The binder, a nanobody (VHH), covers a patch of helices, adjoining loops and a little strand on a bacteriophage protein from Mycobacteroides abscessus. All structures and binding effects described here are predicted by computation and have not been measured in a laboratory.

Target sequence: MRIAVLSRLAGEVAISEVPVPTELAKGERHSNTAPQYVLDGAQFWYHTRDPKKGFVWKTTTNPNELIYWCIDDVARGLAWRWTQQAATYKTMPPAMAQRTLWAPYWQLLMNALDTKWGAITGRNIRGLL

Starting nanobody: EVQLVESGGGLVQPGGSLRLSCTASGMTFKKAEMGWYRQAPGNQRELAATIVDEDSRYYADSVKGRFTISRDKNTVYLQMNSLKPEDTAVYYCHLFFFDSGNYALEYWGQGTQVTVSS

Predicted starting complex, target first:
């Protein structure tokens, strides 16, 4: 439901166009192409890309935090595809599109699901860009 | 690891020309934007010119018609003609690549000085 809402808001970009996080069985080799999570009792592990460190592991015992990480990865991908559909995309360098289209779209998508997620996204944008 | 190597800066008289080059190593070129930003003393870094491909070139208004950006695979060139004292700055090579489903990746060179003496 949450991902379907994001897809509709993001100019109806198909979810198949972005890497959706998948479950990795405990002990299996991880991928460096898409996010993956491991459910290990009450401990949740998440393997995803960090903008400076490459793929990293992080962990939580809060299922809502894992859900947030998964949704945030999808939202960033959807926001970029949505950016590429904008009429003004071709009129500017891609780096400018990141700052002026992608970042606002990313925050808009997260805020539509949870205003706390929107606020966190605003802070992350300031630290990233 | 991606590395950017700039060359071609120097001292030139007003009206002169310089050609900058920048070569990226450590990645295969697909959909990447490459270009040049510049920073004069006391000012913020600003876009000068950038290129995605032959049909997608972008110039700051202040350099349009005088600068020409071009690209051959992983090397970008900036031909700077009719140089003015206000073009004096450190010119930084910039590489922008959006990795699928994740964060944008951008890289900067160490910079090359261009000085146009009045």
């Amino acid at each position: 439901m949450r991902i379907a809402v994001l897809s509709r808001l993001a100019g109806e970009v198909a979810i198949s166009e972005v890497p959706v996080p998948t479950e990795l069985a405990k002990g299996e080799r991880h991928s460096n192409t898409a996010p993956q999570y491991v459910l290990d009792g009450a401990q949740f592990w998440y393997h995803t890309r960090d903008p400076k460190k490459g793929f990293v592991w992080k962990t939580t015992t809060n299922p809502n935090e894992l859900i947030y990480w998964c949704i945030d990865d999808v939202a960033r991908g959807l926001a970029w595809r949505w950016t590429q559909q904008a009429a003004t995309y071709k009129t500017m360098p891609p780096a400018m599109a990141q700052r002026t289209l992608w970042a606002p779209y990313w925050q808009l998508l997260m805020n539509a699901l949870d205003t706390k997620w929107g606020a966190i996204t605003g802070r992350n944008i300031r630290g990233l860009l | 690891e991606v590395q950017l190597v700039e060359s071609g800066g120097g001292l030139v008289q007003p009206g002169g020309s310089l050609r900058l080059s920048c070569t990226a190593s450590g990645m295969t070129f697909k959909k990447a934007e490459m270009g040049w930003y510049r920073q004069a003393p006391g000012n913020q870094r600003e876009l000068a010119a950038t290129i995605v491909d032959e049909d997608s070139r972008y110039y700051a208004d202040s350099v349009k018609g005088r600068f020409t950006i071009s690209r051959d695979k992983n090397t970008v060139y900036l031909q700077m003609n009719s140089l003015k004292p206000e073009d004096t700055a450190v010119y930084y090579c910039h590489l922008f690549f959006f990795d699928s489903g994740n964060y944008a990746l951008e890289y900067w060179g160490q910079g090359t000085q261009v000085t146009v003496s009045s």

Residues are numbered sequentially along each chain, not by an antibody scheme. At the start, the binder's E33 (CDR1), T50, V52 and Y58 (CDR2) gather around the target's M92 to A95, a stretch that includes the prolines P93 and P94. CDR3 extends from there across the target's W80, Q98 and W102 to R49 and R76. Each round modifies the best design so far and is compared with it.

## Round 1: F98->P

F98->P is expected to reduce affinity. The binder's F98, in CDR3, lies against the target's W80 and W102, and with proline the complex has no reliable predicted pose. Proline removes the aromatic ring and constrains the backbone, either of which could unsettle the loop. The starting design stays.

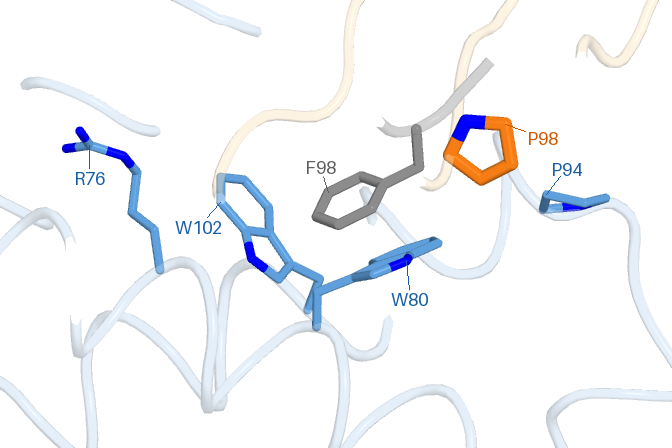
F98->P near the target's R76, W80, P94 and W102, with the old side chain in gray, the new one in orange and target residues in blue. Here and below, any dashes link polar atoms that lie close in one sampled model; the description keeps to bonds found in a majority of the models.

## Round 2: E33->A + Y58->F

E33->A + Y58->F ranks far lower than the starting design and is dropped. The binder's E33 rests on the target's P93 and P94 and hydrogen-bonds to the A95 backbone, while its Y58 covers the target's M92 and P93 and bonds to the M92 backbone. Both substitutions remove hydrogen-bonding groups, but the variant cannot be placed with confidence, and this round does not separate their effects.

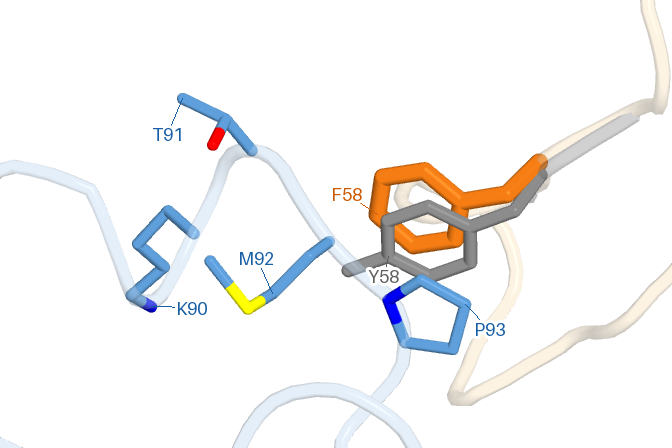
Y58->F beside the target's K90 to P93, with the variant laid onto the earlier design's pose.

## Round 3: S56->R

S56->R is expected to enhance affinity greatly. The serine, in the binder's CDR2, has no consistent contact with the target. Arginine reaches far enough to lie along the target's K90 and hydrogen-bond to the M92 backbone. Its length and its hydrogen-bond donors probably suit this exposed stretch of main chain, despite the like charge on the lysine. This variant becomes the best design so far.

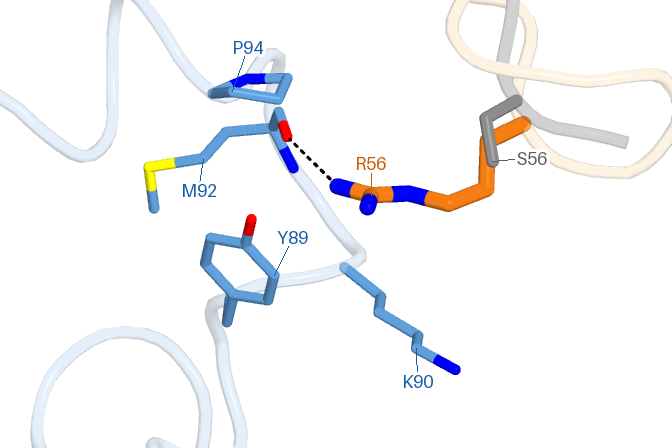
S56->R with the target's Y89, K90, M92 and P94.

## Round 4: Y58->R + F96->V

Y58->R + F96->V scores far below the best design so far. In that design, the binder's Y58 spans the target's T91, M92 and P93 and bonds to the backbone of K90 and M92, and its F96, in CDR3, sits on the target's P94, A95 and Q98. The variant has no dependable pose. Aromatic rings stack well on prolines, so losing both rings is a plausible cause, though neither substitution is tested alone. Neither is kept.

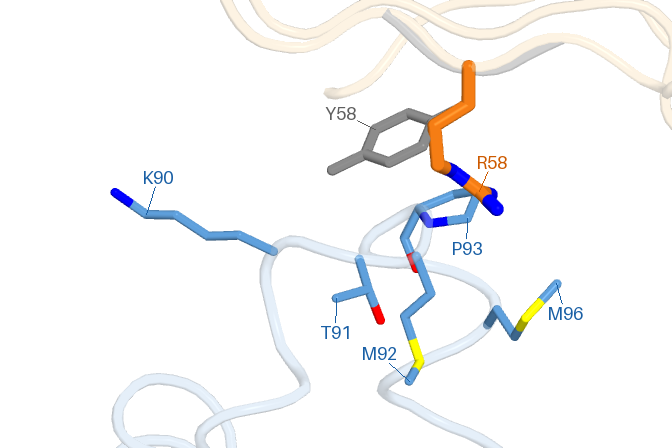
Y58->R near the target's K90 to P93 and M96, with the variant laid onto the earlier design's pose.

## Round 5: F96->Y + D99->S

F96->Y + D99->S is predicted to be very harmful and is discarded. Tyrosine adds a hydroxyl to the binder ring that meets the target's P94, A95 and Q98, and serine removes the charge behind the salt bridge from the binder's D99 to the target's R49. No trustworthy pose emerges. The lost ion pair, a poorly accommodated hydroxyl or both could be responsible.

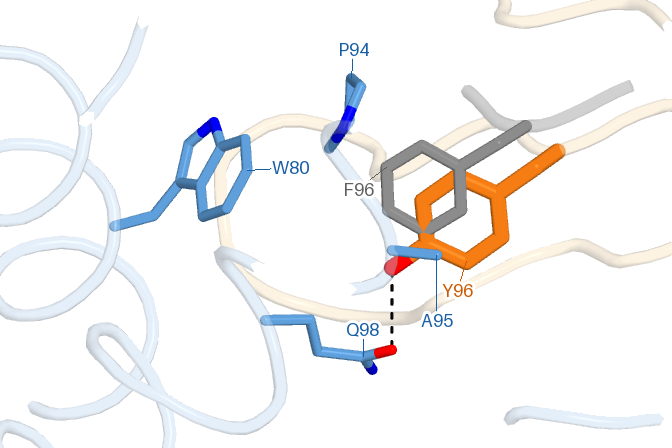
F96->Y with the target's W80, P94, A95 and Q98.

## Round 6: R56->H

With R56->H, the design ranks lower. Histidine still touches the target's K90 but lacks arginine's hydrogen bond to the M92 backbone, and the binder's T50 comes off the target's P93. Taken with the earlier serine, this suggests that the position benefits from a donor long enough to reach the main chain. R56 stays.

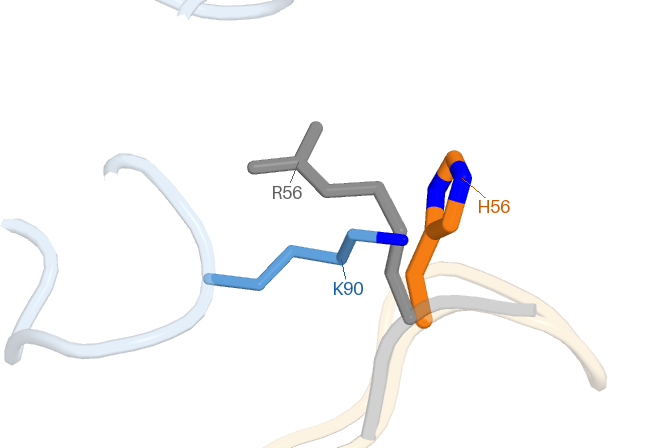
R56->H next to the target's K90, with the old binder laid onto the new pose.

## Round 7: Y103->K

Y103->K is expected to reduce affinity sharply. The binder's Y103, in CDR3, nestles among the target's R49, P51, R76 and L128 and hydrogen-bonds to R76. With lysine, the prediction settles on no clear pose. The likely reason is that a flexible, positive side chain replaces a broad ring at a site already lined by arginines. Tyrosine is retained.

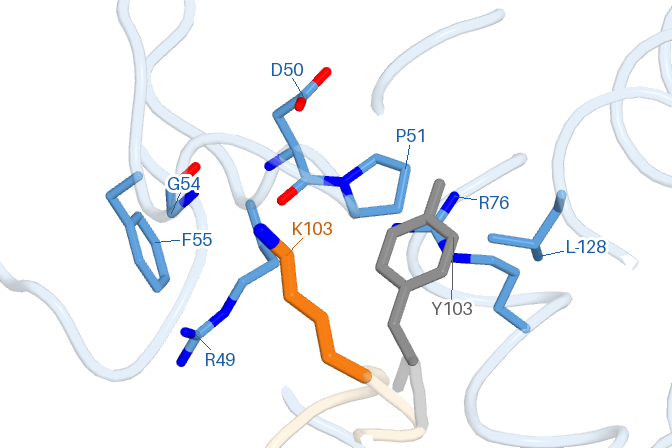
Y103->K among the target's R49, P51, R76 and L128, with the variant laid onto the earlier design's pose.

## Round 8: Y58->H

Y58->H ranks far lower and is not adopted. Histidine keeps tyrosine's contacts with the target's T91, M92 and P93 and the hydrogen bond to the M92 backbone, but loses the bond to K90. The binder's R56 also trades its contact with the target's K90 for one with P94. These modest changes do not readily explain so large a drop. A smaller, more polar ring may simply cover this surface less well.

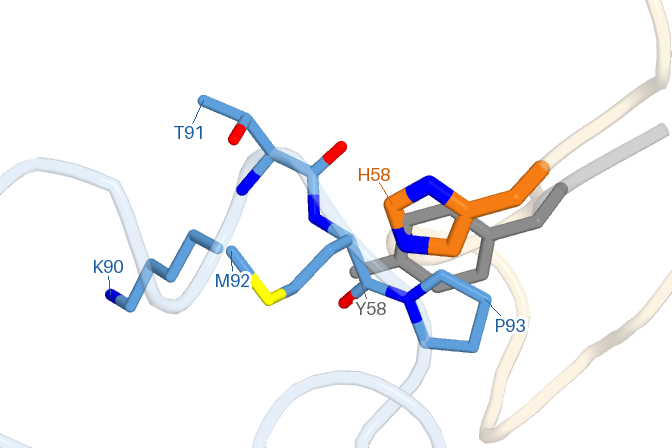
Y58->H against the target's K90, T91, M92 and P93.

## Round 9: Y58->F + F96->W

Y58->F + F96->W scores above the best design so far and replaces it. The binder's F58 still covers the target's T91, M92 and P93, without tyrosine's backbone hydrogen bonds. Its W96 keeps the contacts with the target's P94, A95 and Q98, extends to W80 and hydrogen-bonds to Q98, as suits a larger ring with an NH donor.

Elsewhere, the backbone of the binder's G101 and N102 now bonds to the target's R76, while the binder's Y103 gives up its bond to R76 and gains contact with the target's W102. The binder's R56 leaves the target's K90.

The gain belongs to the pair, since neither substitution is isolated. Still, phenylalanine at 58 is tolerated here, which casts suspicion on E33->A in round 2, although the surrounding sequence differs.

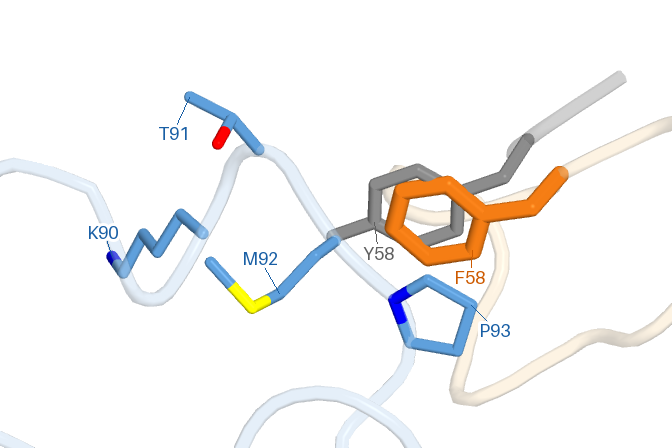
Y58->F against the target's K90, T91, M92 and P93.

## Round 10: W96->F + Y103->G

W96->F + Y103->G is predicted to do substantial harm, and both substitutions are dropped. Phenylalanine at binder position 96 still meets the target's W80, P94, A95 and Q98, but cannot hydrogen-bond to Q98. Where the binder's Y103 fills the space among the target's R49, P51, R76, W102 and L128, glycine only grazes R49 and W102. The binder's G101 and N102 also lose contacts with the target's R76 and G77. Removing the tyrosine ring probably matters more, in keeping with round 7, though the effects are not separated.

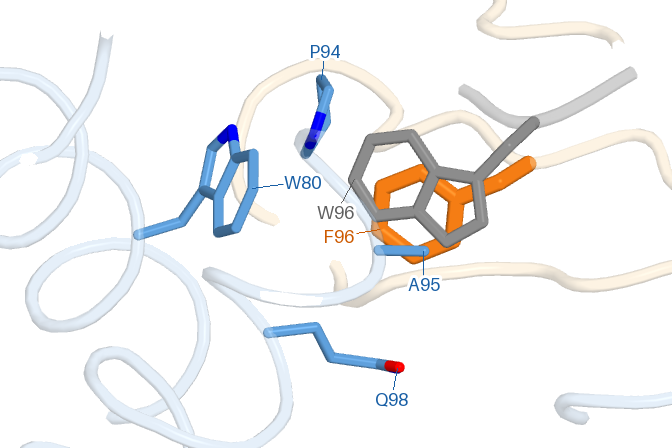
W96->F with the target's W80, P94, A95 and Q98.

## Round 11: E33->M + N102->Q

E33->M + N102->Q scores far below the best design so far. Before the change, the binder's E33 touches the target's P94 and bonds to the A95 backbone, and its N102 lies on the target's R76 and G77, with a backbone hydrogen bond to R76. The variant docks differently, with M33 on the target's P104 and Q102 just brushing its L129. Methionine cannot reproduce glutamate's hydrogen bond, and the longer glutamine may fit poorly, so either could explain the move. Neither is carried forward.

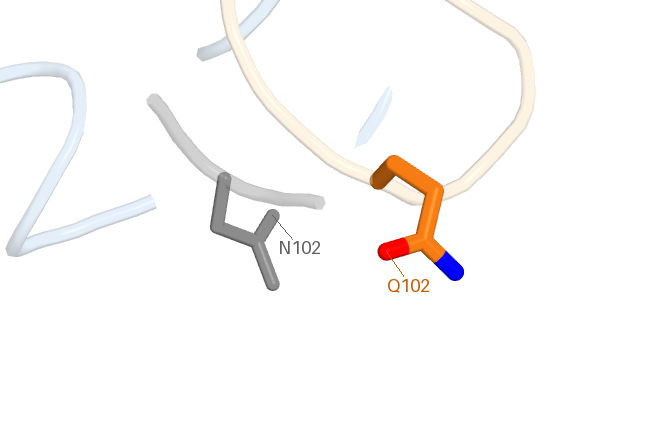
N102->Q with the old binder laid onto the new pose, where no target residue is close enough to be drawn.

## Round 12: F98->L

F98->L is predicted to be harmful. Leucine keeps phenylalanine's contact with the target's W80 but not with its W102. The binder's Y103 also loses the target's W102, and regains a hydrogen bond to R76 as the binder's N102 loses its own. Together with the proline result, this suggests that bridging the tryptophans takes a flat aromatic ring. F98 remains.

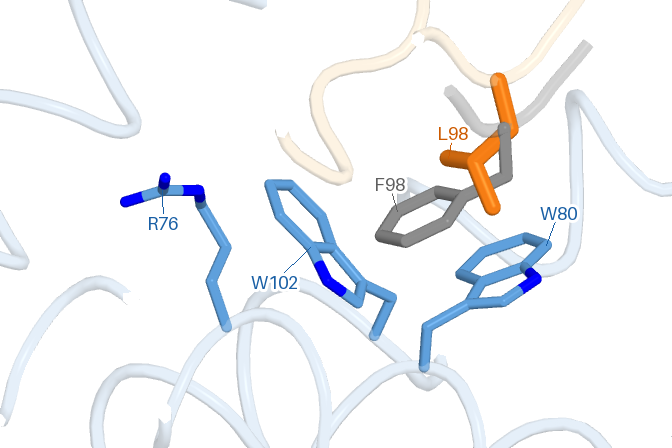
F98->L near the target's R76, W80 and W102.

## Round 13: E54->D

The E54->D variant ranks lower. The binder's E54, in CDR2, has no persistent target contact, and the shorter aspartate, with the same charge, only skims the target's K90. The contacts do not explain the result. Glutamate is kept.

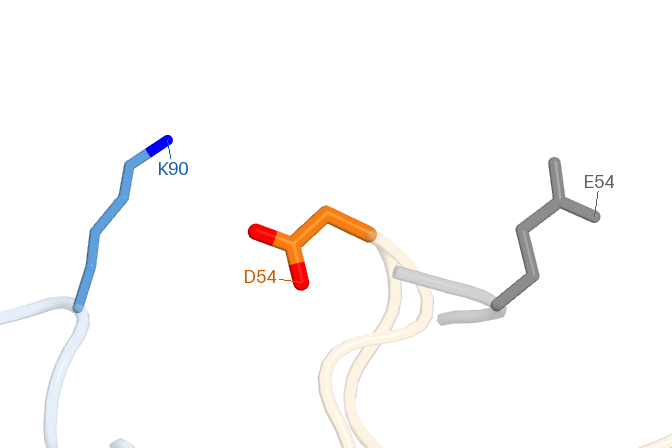
E54->D near the target's K90, with the old binder laid onto the new pose.

## Round 14: L105->T

L105->T is expected to enhance affinity. The leucine, in the binder's CDR3, makes only glancing contact with the target's R49 and P51, whereas threonine hydrogen-bonds to R49. The binder's E33 also regains contact with the target's P93. A small hydroxyl-bearing side chain probably suits the charged arginine better than a hydrophobic one with little to rest on. This is now the best design so far.

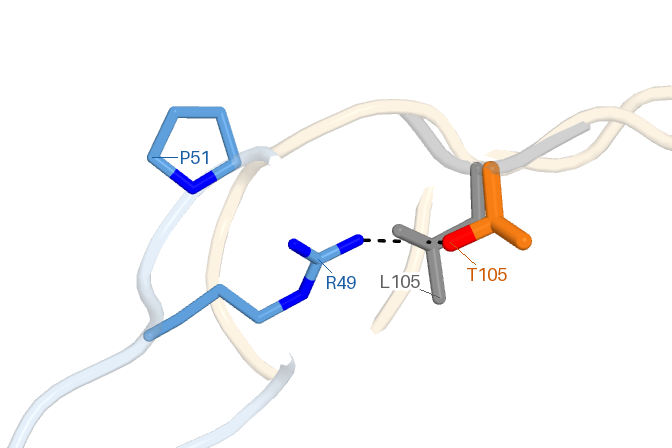
L105->T beside the target's R49 and P51.

## Round 15: F58->M

F58->M is expected to reduce affinity and is not kept. Methionine touches the target's T91, M92 and P93 just as phenylalanine does, and the binder's A104 gains contact with the target's Q98, so no lost contact accounts for the drop. A rigid, nonpolar ring may lie against the proline better than a flexible chain.

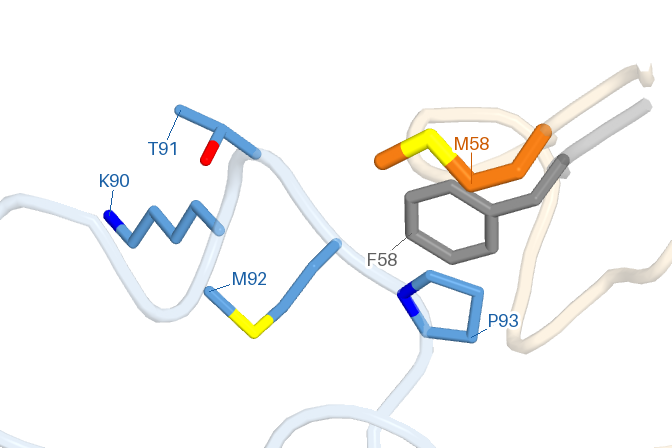
F58->M against the target's K90, T91, M92 and P93.

## The resulting design

The best design overall comes from round 14 and carries S56->R + Y58->F + F96->W + L105->T. It ranks far higher than the starting design, and its interface is predicted with confidence.

Final nanobody: EVQLVESGGGLVQPGGSLRLSCTASGMTFKKAEMGWYRQAPGNQRELAATIVDEDRRFYADSVKGRFTISRDKNTVYLQMNSLKPEDTAVYYCHLWFFDSGNYATEYWGQGTQVTVSS

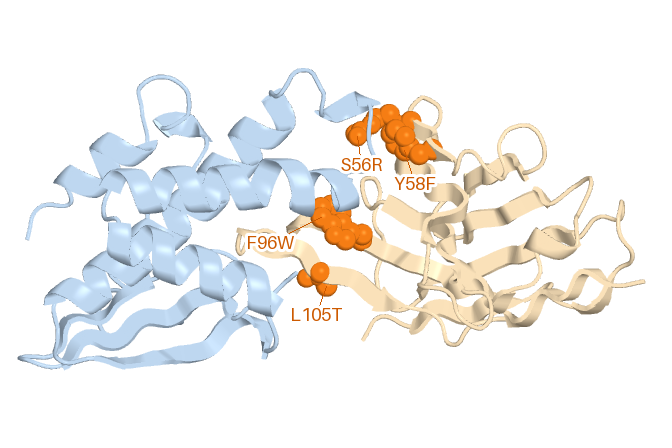
The whole final complex, with the target in pale blue, the binder in pale orange and the side chains that differ from the start as orange spheres.

## What this target wants from a binder

Along the target's Y89 to A95, the predictions favor aromatic cover for the prolines and hydrogen bonds to the main chain. At binder position 56, that means a long donor: in the final design, arginine bonds to the backbone of the target's Y89 and M92. Position 58 does best with phenylalanine or tyrosine. The binder's T50 and V52 add proline contacts but are never varied.

Around the target's W80, Q98 and W102, the predictions favor large aromatics: phenylalanine at binder position 98, and tryptophan at 96, whose benefit is seen together with F58. Near the target's R49 and R76, they favor tyrosine at binder position 103 and a small polar side chain, threonine, at 105, with the CDR3 backbone bonding to R76. The binder's E33, D99 and N102 look worth keeping, although each is changed only alongside another substitution.

The predictions argue against histidine at binder positions 56 and 58, methionine at 58, proline or leucine at 98, and a positive side chain such as lysine at 103. Aspartate at 54 is also disfavored, for no evident reason. Above all, they favor keeping the aromatic rings, since every variant that replaces one with a nonaromatic side chain ranks lower.